User: The target is acyl-CoA-binding protein from the nasuta subgroup.

Target sequence: MPTFEEIVEKAKAFKETITKEDILEFYGYYKQATVGDCNIDEPEDADEKARYLSWKSKAGLTAEDAKNHYIEVYKAYVAKHQ

Starting minibinder: GPESEAVREARRRLEEKKAKGEGLSEDEALAFIEVLFDNWEGSSFEEIYYLIALAFALAAASQ

The two are predicted to dock like this:
Amino acid sequence: MPTFEEIVEKAKAFKETITKEDILEFYGYYKQATVGDCNIDEPEDADEKARYLSWKSKAGLTAEDAKNHYIEVYKAYVAKHQ
Amino acid sequence: GPESEAVREARRRLEEKKAKGEGLSEDEALAFIEVLFDNWEGSSFEEIYYLIALAFALAAASQ
């Protein structure tokens, strides 16, 4: 079982090594896997636009390929901070 | 938009596990991440980023 302090230290390590851009890329694979090609109009809000652009950039990946990328990214992040 | 109840509940559960020194299995962590990604629109990027990092930390701390 982990300790509270161990969890806090791991969360700090994630913030030092995984960027906001990394999270957006991860999100893009998720949306491509679960919805498919981006099917919305470009939003005006900057934060919404960033999510949209990441999702749109994954257009053409099959659900299976996008899911494999999504899981691979998850596992790589977990392994970096064990 | 207004903060999703799903994100609020996910935050509560993740913070509870942190406070109790509990980890997450892969399936549990992925389920939390899916909730966060599916309900992002009511939350700031910073909040979602924090909760994703916490979910990863709980998963990484688990055996």

All structures and binding effects discussed here are computed, not measured. What does W40P do in the binder?

Model: W40P is predicted to diminish binding. The binder's Trp40 reaches from a loop to the target's Tyr27 and Arg51, whereas proline touches only Arg51. Contacts from helix 2 to target Tyr70 and Ile71 also drop away. Losing the broad aromatic ring probably explains the cost.

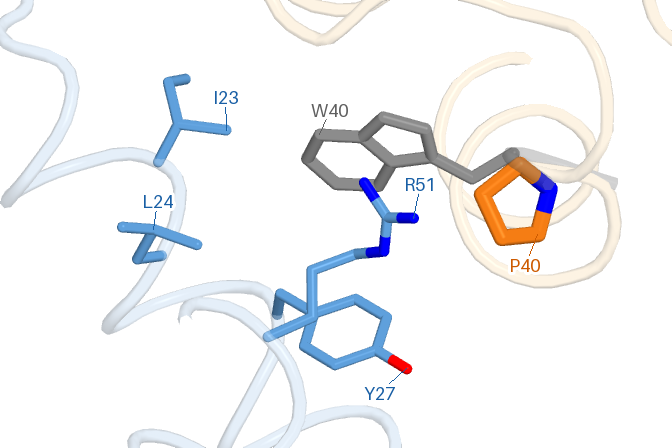
W40P near target Tyr27 and Arg51, with the old side chain gray, the new one orange and target residues blue. Here and below, any dashes link polar atoms that lie close in one sampled model; only those that persist from model to model count as bonds in the text.

User: What about L30A+E34N+L54T?

Model: This mutant is expected to be a much weaker binder. In the parent sequence, Leu30 rests against target Tyr70, Ile71 and Tyr74, Glu34 meets target Tyr30, and Leu54 grazes target Ile7. The mutant cannot be placed reliably, so its contacts are unknown. Shrinking Leu30 may leave a hydrophobic patch uncovered, but its effect is not isolated.

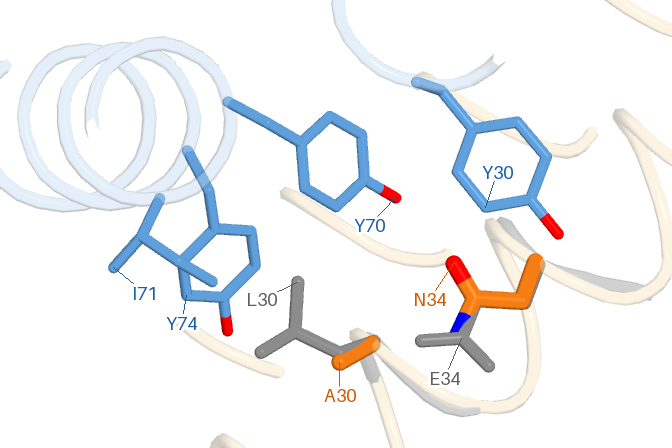
L30A+E34N laid onto the parent's pose, near target Tyr30, Tyr70, Ile71 and Tyr74.

User: How does E26Q+F45L+E46K fare?

Model: It is predicted to bind far worse. Binder residue 26 still touches target Tyr74, but on helix 3, residue 45 leaves target Lys20 and Leu24 for Asp47. Reversing the charge of binder Glu46 also removes its salt bridge to Lys20, a plausible contributor to the loss.

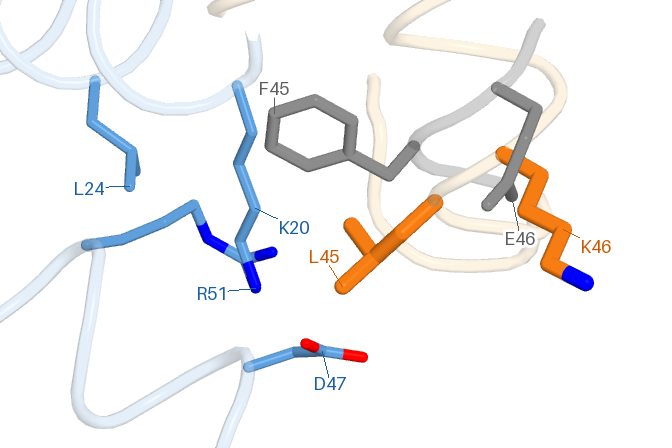
F45L+E46K with target Lys20, Leu24 and Asp47.

User: And E22R+I33A+E46M?

Model: The combination is predicted to be strongly deleterious, and it yields no dependable bound structure. The parent's Glu22, in a loop, only skims the target's N-terminal region, while its Ile33 lies against target Phe26 and Tyr74 and its Glu46 pairs with target Lys20. Giving up hydrophobic bulk and a salt bridge together may be too costly.

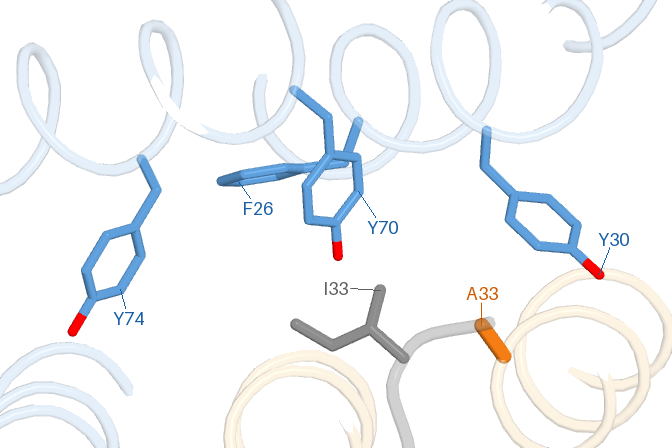
I33A among target Phe26, Tyr30, Tyr70 and Tyr74.

User: What happens with F37N+Y49G?

Model: These substitutions are predicted to diminish binding sharply. Phe37, on the binder's helix 2, sits among target Phe26, Tyr27, Tyr30 and Tyr70; the smaller, polar asparagine reaches only Tyr27 and Tyr30. Binder Tyr49 hydrogen-bonds to the backbone of target Ile18 and contacts Lys20 and Ile23, while glycine merely brushes Ile23. Either loss could matter.

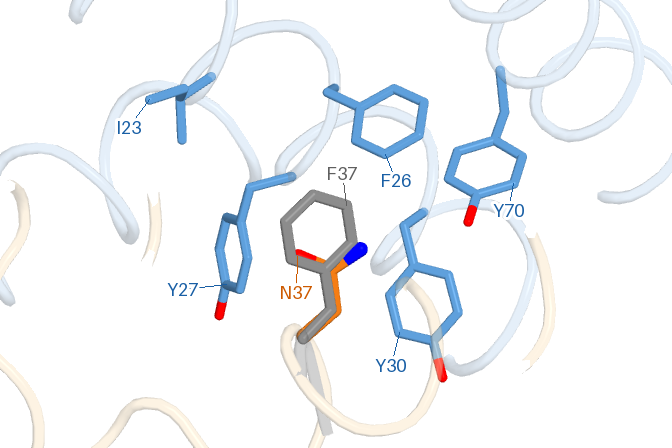
F37N with target Phe26, Tyr27, Tyr30 and Tyr70.

User: What does E34S do?

Model: E34S is predicted to boost binding. On helix 2, serine keeps glutamate's contact with target Tyr30 and adds a hydrogen bond to it through the binder's backbone. A shorter side chain may give the tyrosine room to approach. This mutant becomes the parent sequence.

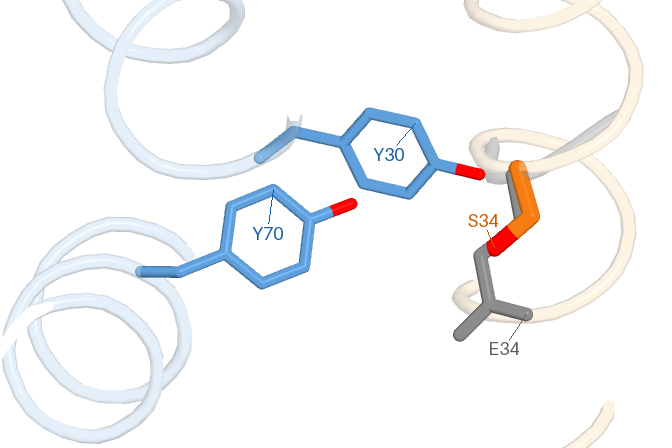
E34S beside target Tyr30 and Tyr70.

User: How does K17Y+S25K+A53F compare with that parent?

Model: It is predicted to be neutral. Binder residue 17 stays at the fringe of target Ile7, and residue 25 loses a faint contact with target Tyr74. On helix 3, Phe53 extends beyond alanine's contact with target Lys15 to Phe14, Ile18 and Ile23, but binder Tyr49 loses its hold on Lys15. Gains and losses may cancel, and the parent stays.

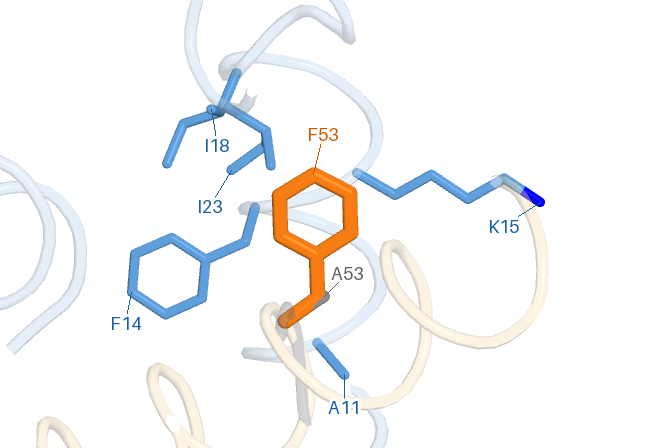
A53F with target Phe14, Lys15, Ile18 and Ile23.

User: What about K18A+W40F+Y49R?

Model: This mutant is predicted to bind about as well as the parent, and is not kept. Binder Ala18 largely withdraws from target Phe4 and Ile7, while Phe40 retains target Tyr27 and Arg51 and adds Ile23. Binder Arg49 keeps the hydrogen bond to target Lys15's backbone but gives up Ile18, Lys20 and Ile23. New contacts near the binder's C-terminus may compensate.

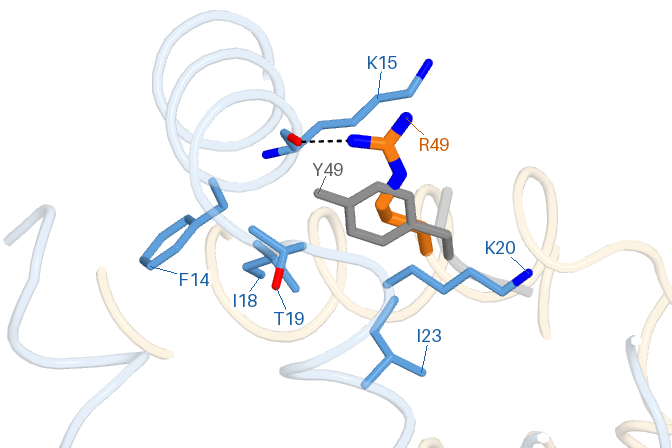
Y49R near target Lys15, Ile18, Lys20 and Ile23.

User: And K18L alone?

Model: K18L is predicted to be neutral, so Lys18 stays. From the binder's helix 1, both side chains lean on target Phe4 and Ile7, suggesting that lysine's hydrocarbon stem already does what leucine can do here.

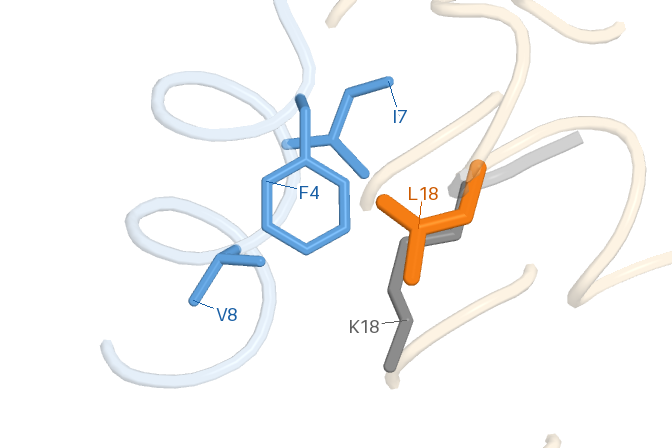
K18L beside target Phe4, Ile7 and Val8.

User: What is the effect of L30F?

Model: The L30F mutant is expected to be a weaker binder. Phenylalanine meets the same target residues as leucine, namely Tyr70, Ile71 and Tyr74, so the contacts do not explain the result. Its larger, rigid ring may fit less comfortably.

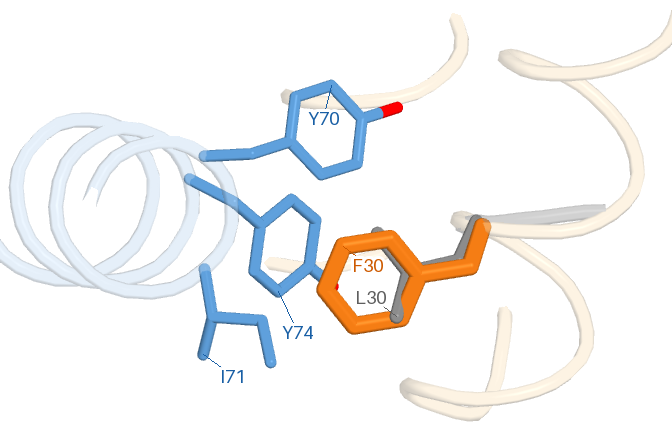
L30F with target Tyr70, Ile71 and Tyr74.

User: How about W40E+F45E+Y49V?

Model: Together they are predicted to be highly deleterious. Binder Glu40 gains a salt bridge to target Arg51 but loses Tyr27. Binder Glu45 abandons target Lys20 and Leu24 and lies near Asp47, where like charges may repel. Binder Val49 keeps only target Ile23, without tyrosine's hydrogen bonds. The new salt bridge apparently cannot make up for these losses.

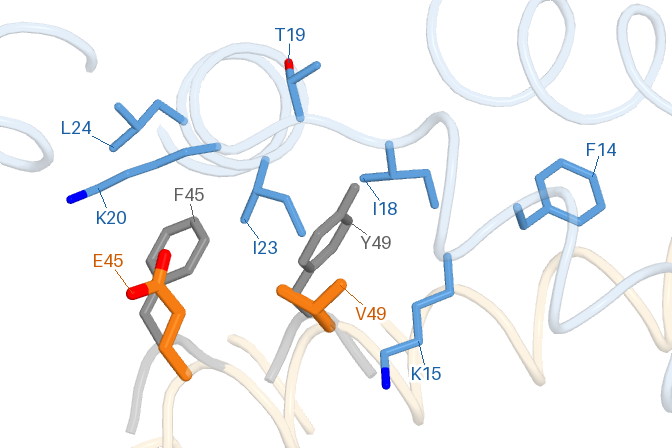
F45E+Y49V near target Lys15, Ile18, Lys20, Ile23 and Leu24.

User: What does E26Y+A59E do?

Model: It is predicted to bind much worse, with no trustworthy placement on the target. The parent's Glu26 contacts target Tyr74, and its Ala59 lies just within reach of Tyr74 and Val78. Added bulk, or a charge beside this nonpolar surface, could interfere, but there are no new contacts to judge by.

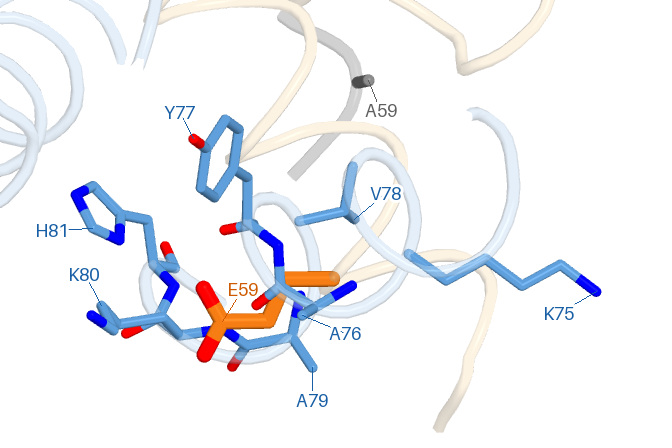
A59E laid onto the parent's pose, near target Tyr77, Val78 and His81.

User: And L58I?

Model: L58I is predicted to be neutral and is not carried forward. Either isomer on helix 3 covers target Ile7, as suits a conservative swap. Elsewhere, binder Ala60 and Ala61 gain contacts with target Val78 and Glu6, while binder Ala53 loses target Lys15.

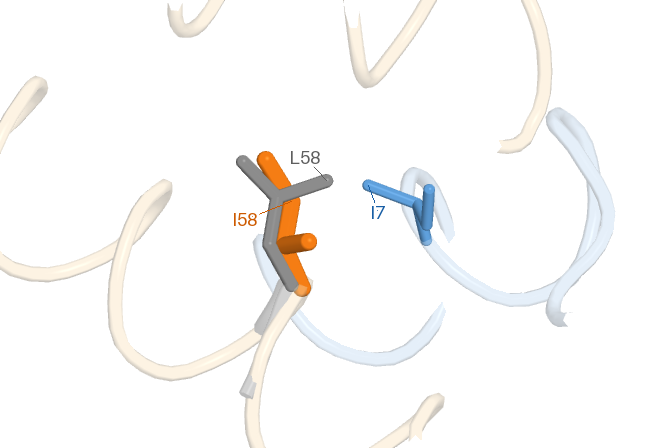
L58I next to target Ile7.

User: How does K18L+E26W+F45Q turn out?

Model: This set is predicted to diminish binding greatly. Binder residue 18 shifts from target Phe4 and Ile7 to Val8, and Trp26 adds target Val78 to Tyr74. Binder Gln45 trades target Lys20 and Leu24 for a hydrogen bond to Asp47. Since K18L alone is neutral, suspicion falls on the other substitutions or the combination.

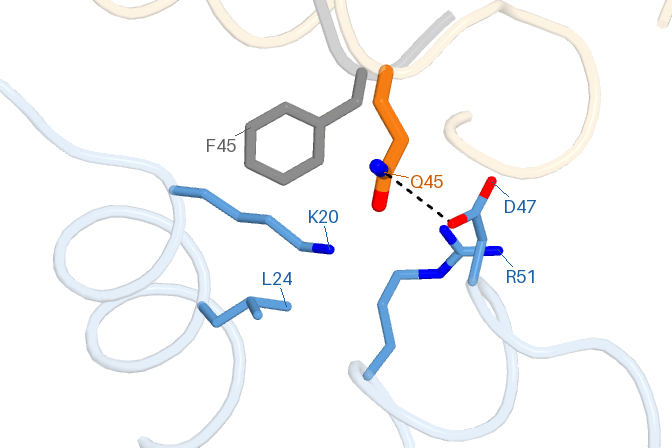
F45Q with target Lys20, Leu24 and Asp47.

User: What about E26D+Y49K?

Model: E26D+Y49K is expected to be a stronger binder. Asp26, on helix 2, stays against target Tyr74 and now hydrogen-bonds to it. Binder Lys49 loses tyrosine's contact with target Lys20 but preserves the hydrogen bonds to the backbones of Lys15 and Ile18, whose carbonyls suit its amino group. The new bond may help, though neither substitution is isolated. Both enter the parent sequence.

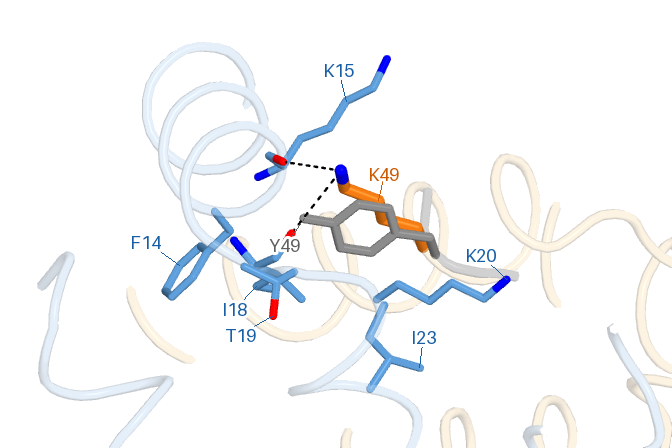
Y49K near target Lys15, Ile18 and Ile23.

User: What happens with S34D+F56L?

Model: The pair is predicted to be neutral, leaving the parent unchanged. Binder Asp34 keeps serine's interactions with target Tyr30 and adds a hydrogen bond to Tyr70. On helix 3, Leu56 still meets target Phe14, Tyr74 and Tyr77 but misses Ile18, Phe26 and Val78, which phenylalanine reaches. The effects may offset each other.

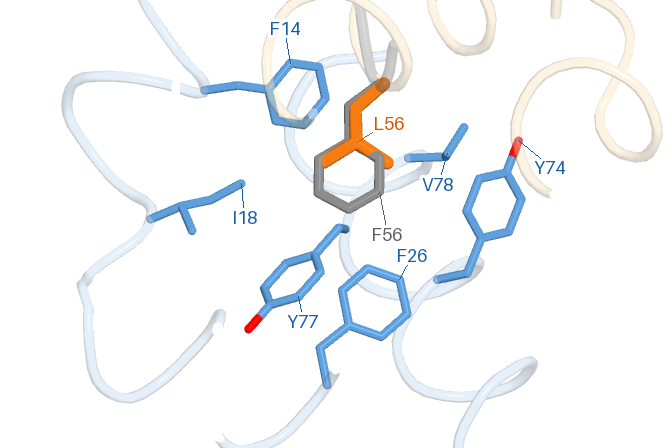
F56L among target Phe14, Ile18, Phe26, Tyr74, Tyr77 and Val78.

User: And A29S+F45K?

Model: This mutant is predicted to bind far worse. Binder Ser29 adds a hydrogen bond to alanine's contact with target Tyr74. Binder Lys45 forms a salt bridge with target Asp47, but loses Ile23 and sits against the positively charged Lys20. Repulsion and lost hydrophobic contact may outweigh the new polar interactions.

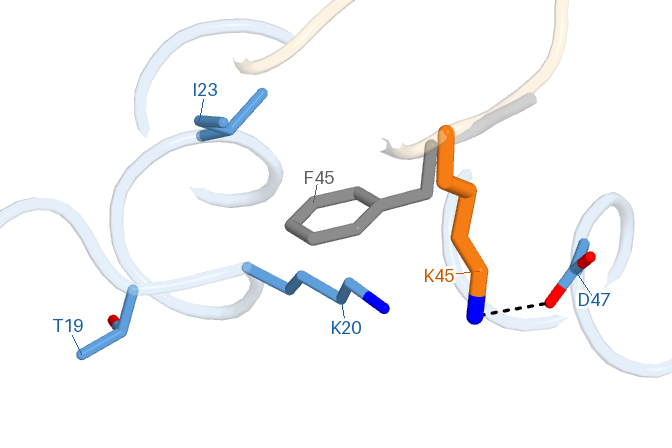
F45K with target Lys20, Ile23 and Asp47.

User: What does S43E+F45L+A53I do?

Model: It is predicted to be beneficial and becomes the parent sequence. Binder Ile53 adds target Ala11 and Ile18 to alanine's Phe14 and Lys15. Binder Leu45 keeps target Lys20 and Ile23 and gains Leu24. Loop residue 43 has no lasting target contact before or after, although its neighbours Trp40 and Glu41 gain backbone hydrogen bonds to target Arg51. Fuller hydrophobic packing is a plausible cause, without credit to any single substitution. Leucine's presence here also suggests that F45L alone does not explain the drop with E26Q+F45L+E46K.

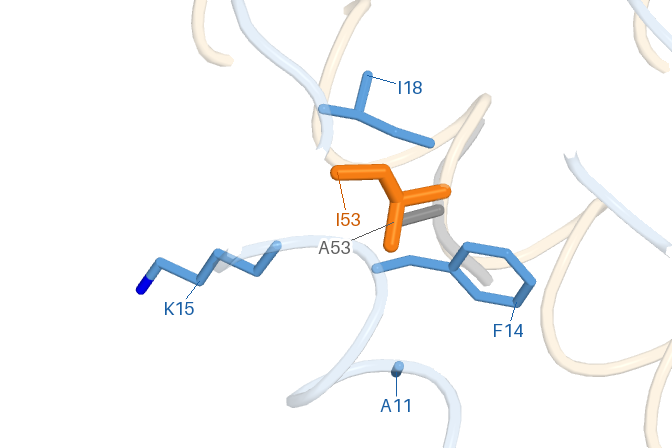
A53I beside target Ala11, Phe14, Lys15 and Ile18.

User: Which design is best overall?

Model: The one carrying E26D+E34S+S43E+F45L+Y49K+A53I. It is expected to be a much stronger binder than the starting design, and its interface is modelled with confidence.

Final sequence: GPESEAVREARRRLEEKKAKGEGLSDDEALAFISVLFDNWEGESLEEIKYLIILAFALAAASQ

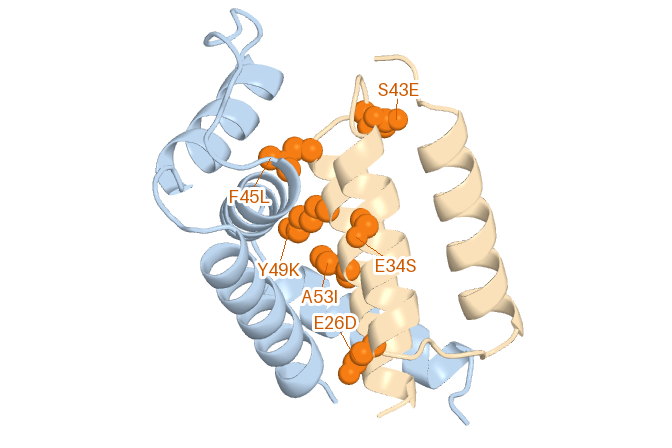
The final complex, with the target pale blue, the binder pale orange and side chains that differ from the start as orange spheres.

User: What does this target want from a binder?

Model: The predictions favor well-fitted hydrophobic side chains on helices 2 and 3. The binder's Leu30, Ile33, Phe37 and Phe56 cover the target's aromatic surface around Phe26, Tyr30 and Tyr74, while its Leu45, Ile52 and Ile53 cover target Phe14, Ile18, Ile23 and Leu24. An aromatic residue at binder position 40 suits target Tyr27 and Arg51.

Around this core, they favor short polar side chains at binder positions 26 and 34, a long hydrogen-bond donor at 49 to reach the target's backbone, and an acid at 46 opposite target Lys20.

The clearest things to avoid in the binder are proline at 40 and phenylalanine at 30, each predicted to be deleterious alone. With less certainty, because the substitutions come in groups, the predictions also disfavor polar or charged residues at 45, small ones at 30, 33, 37 or 49, bulky aromatics at 26, and removal of Glu46. An added hydrogen bond or salt bridge is no assurance of better predicted binding when hydrophobic contact is lost along with it.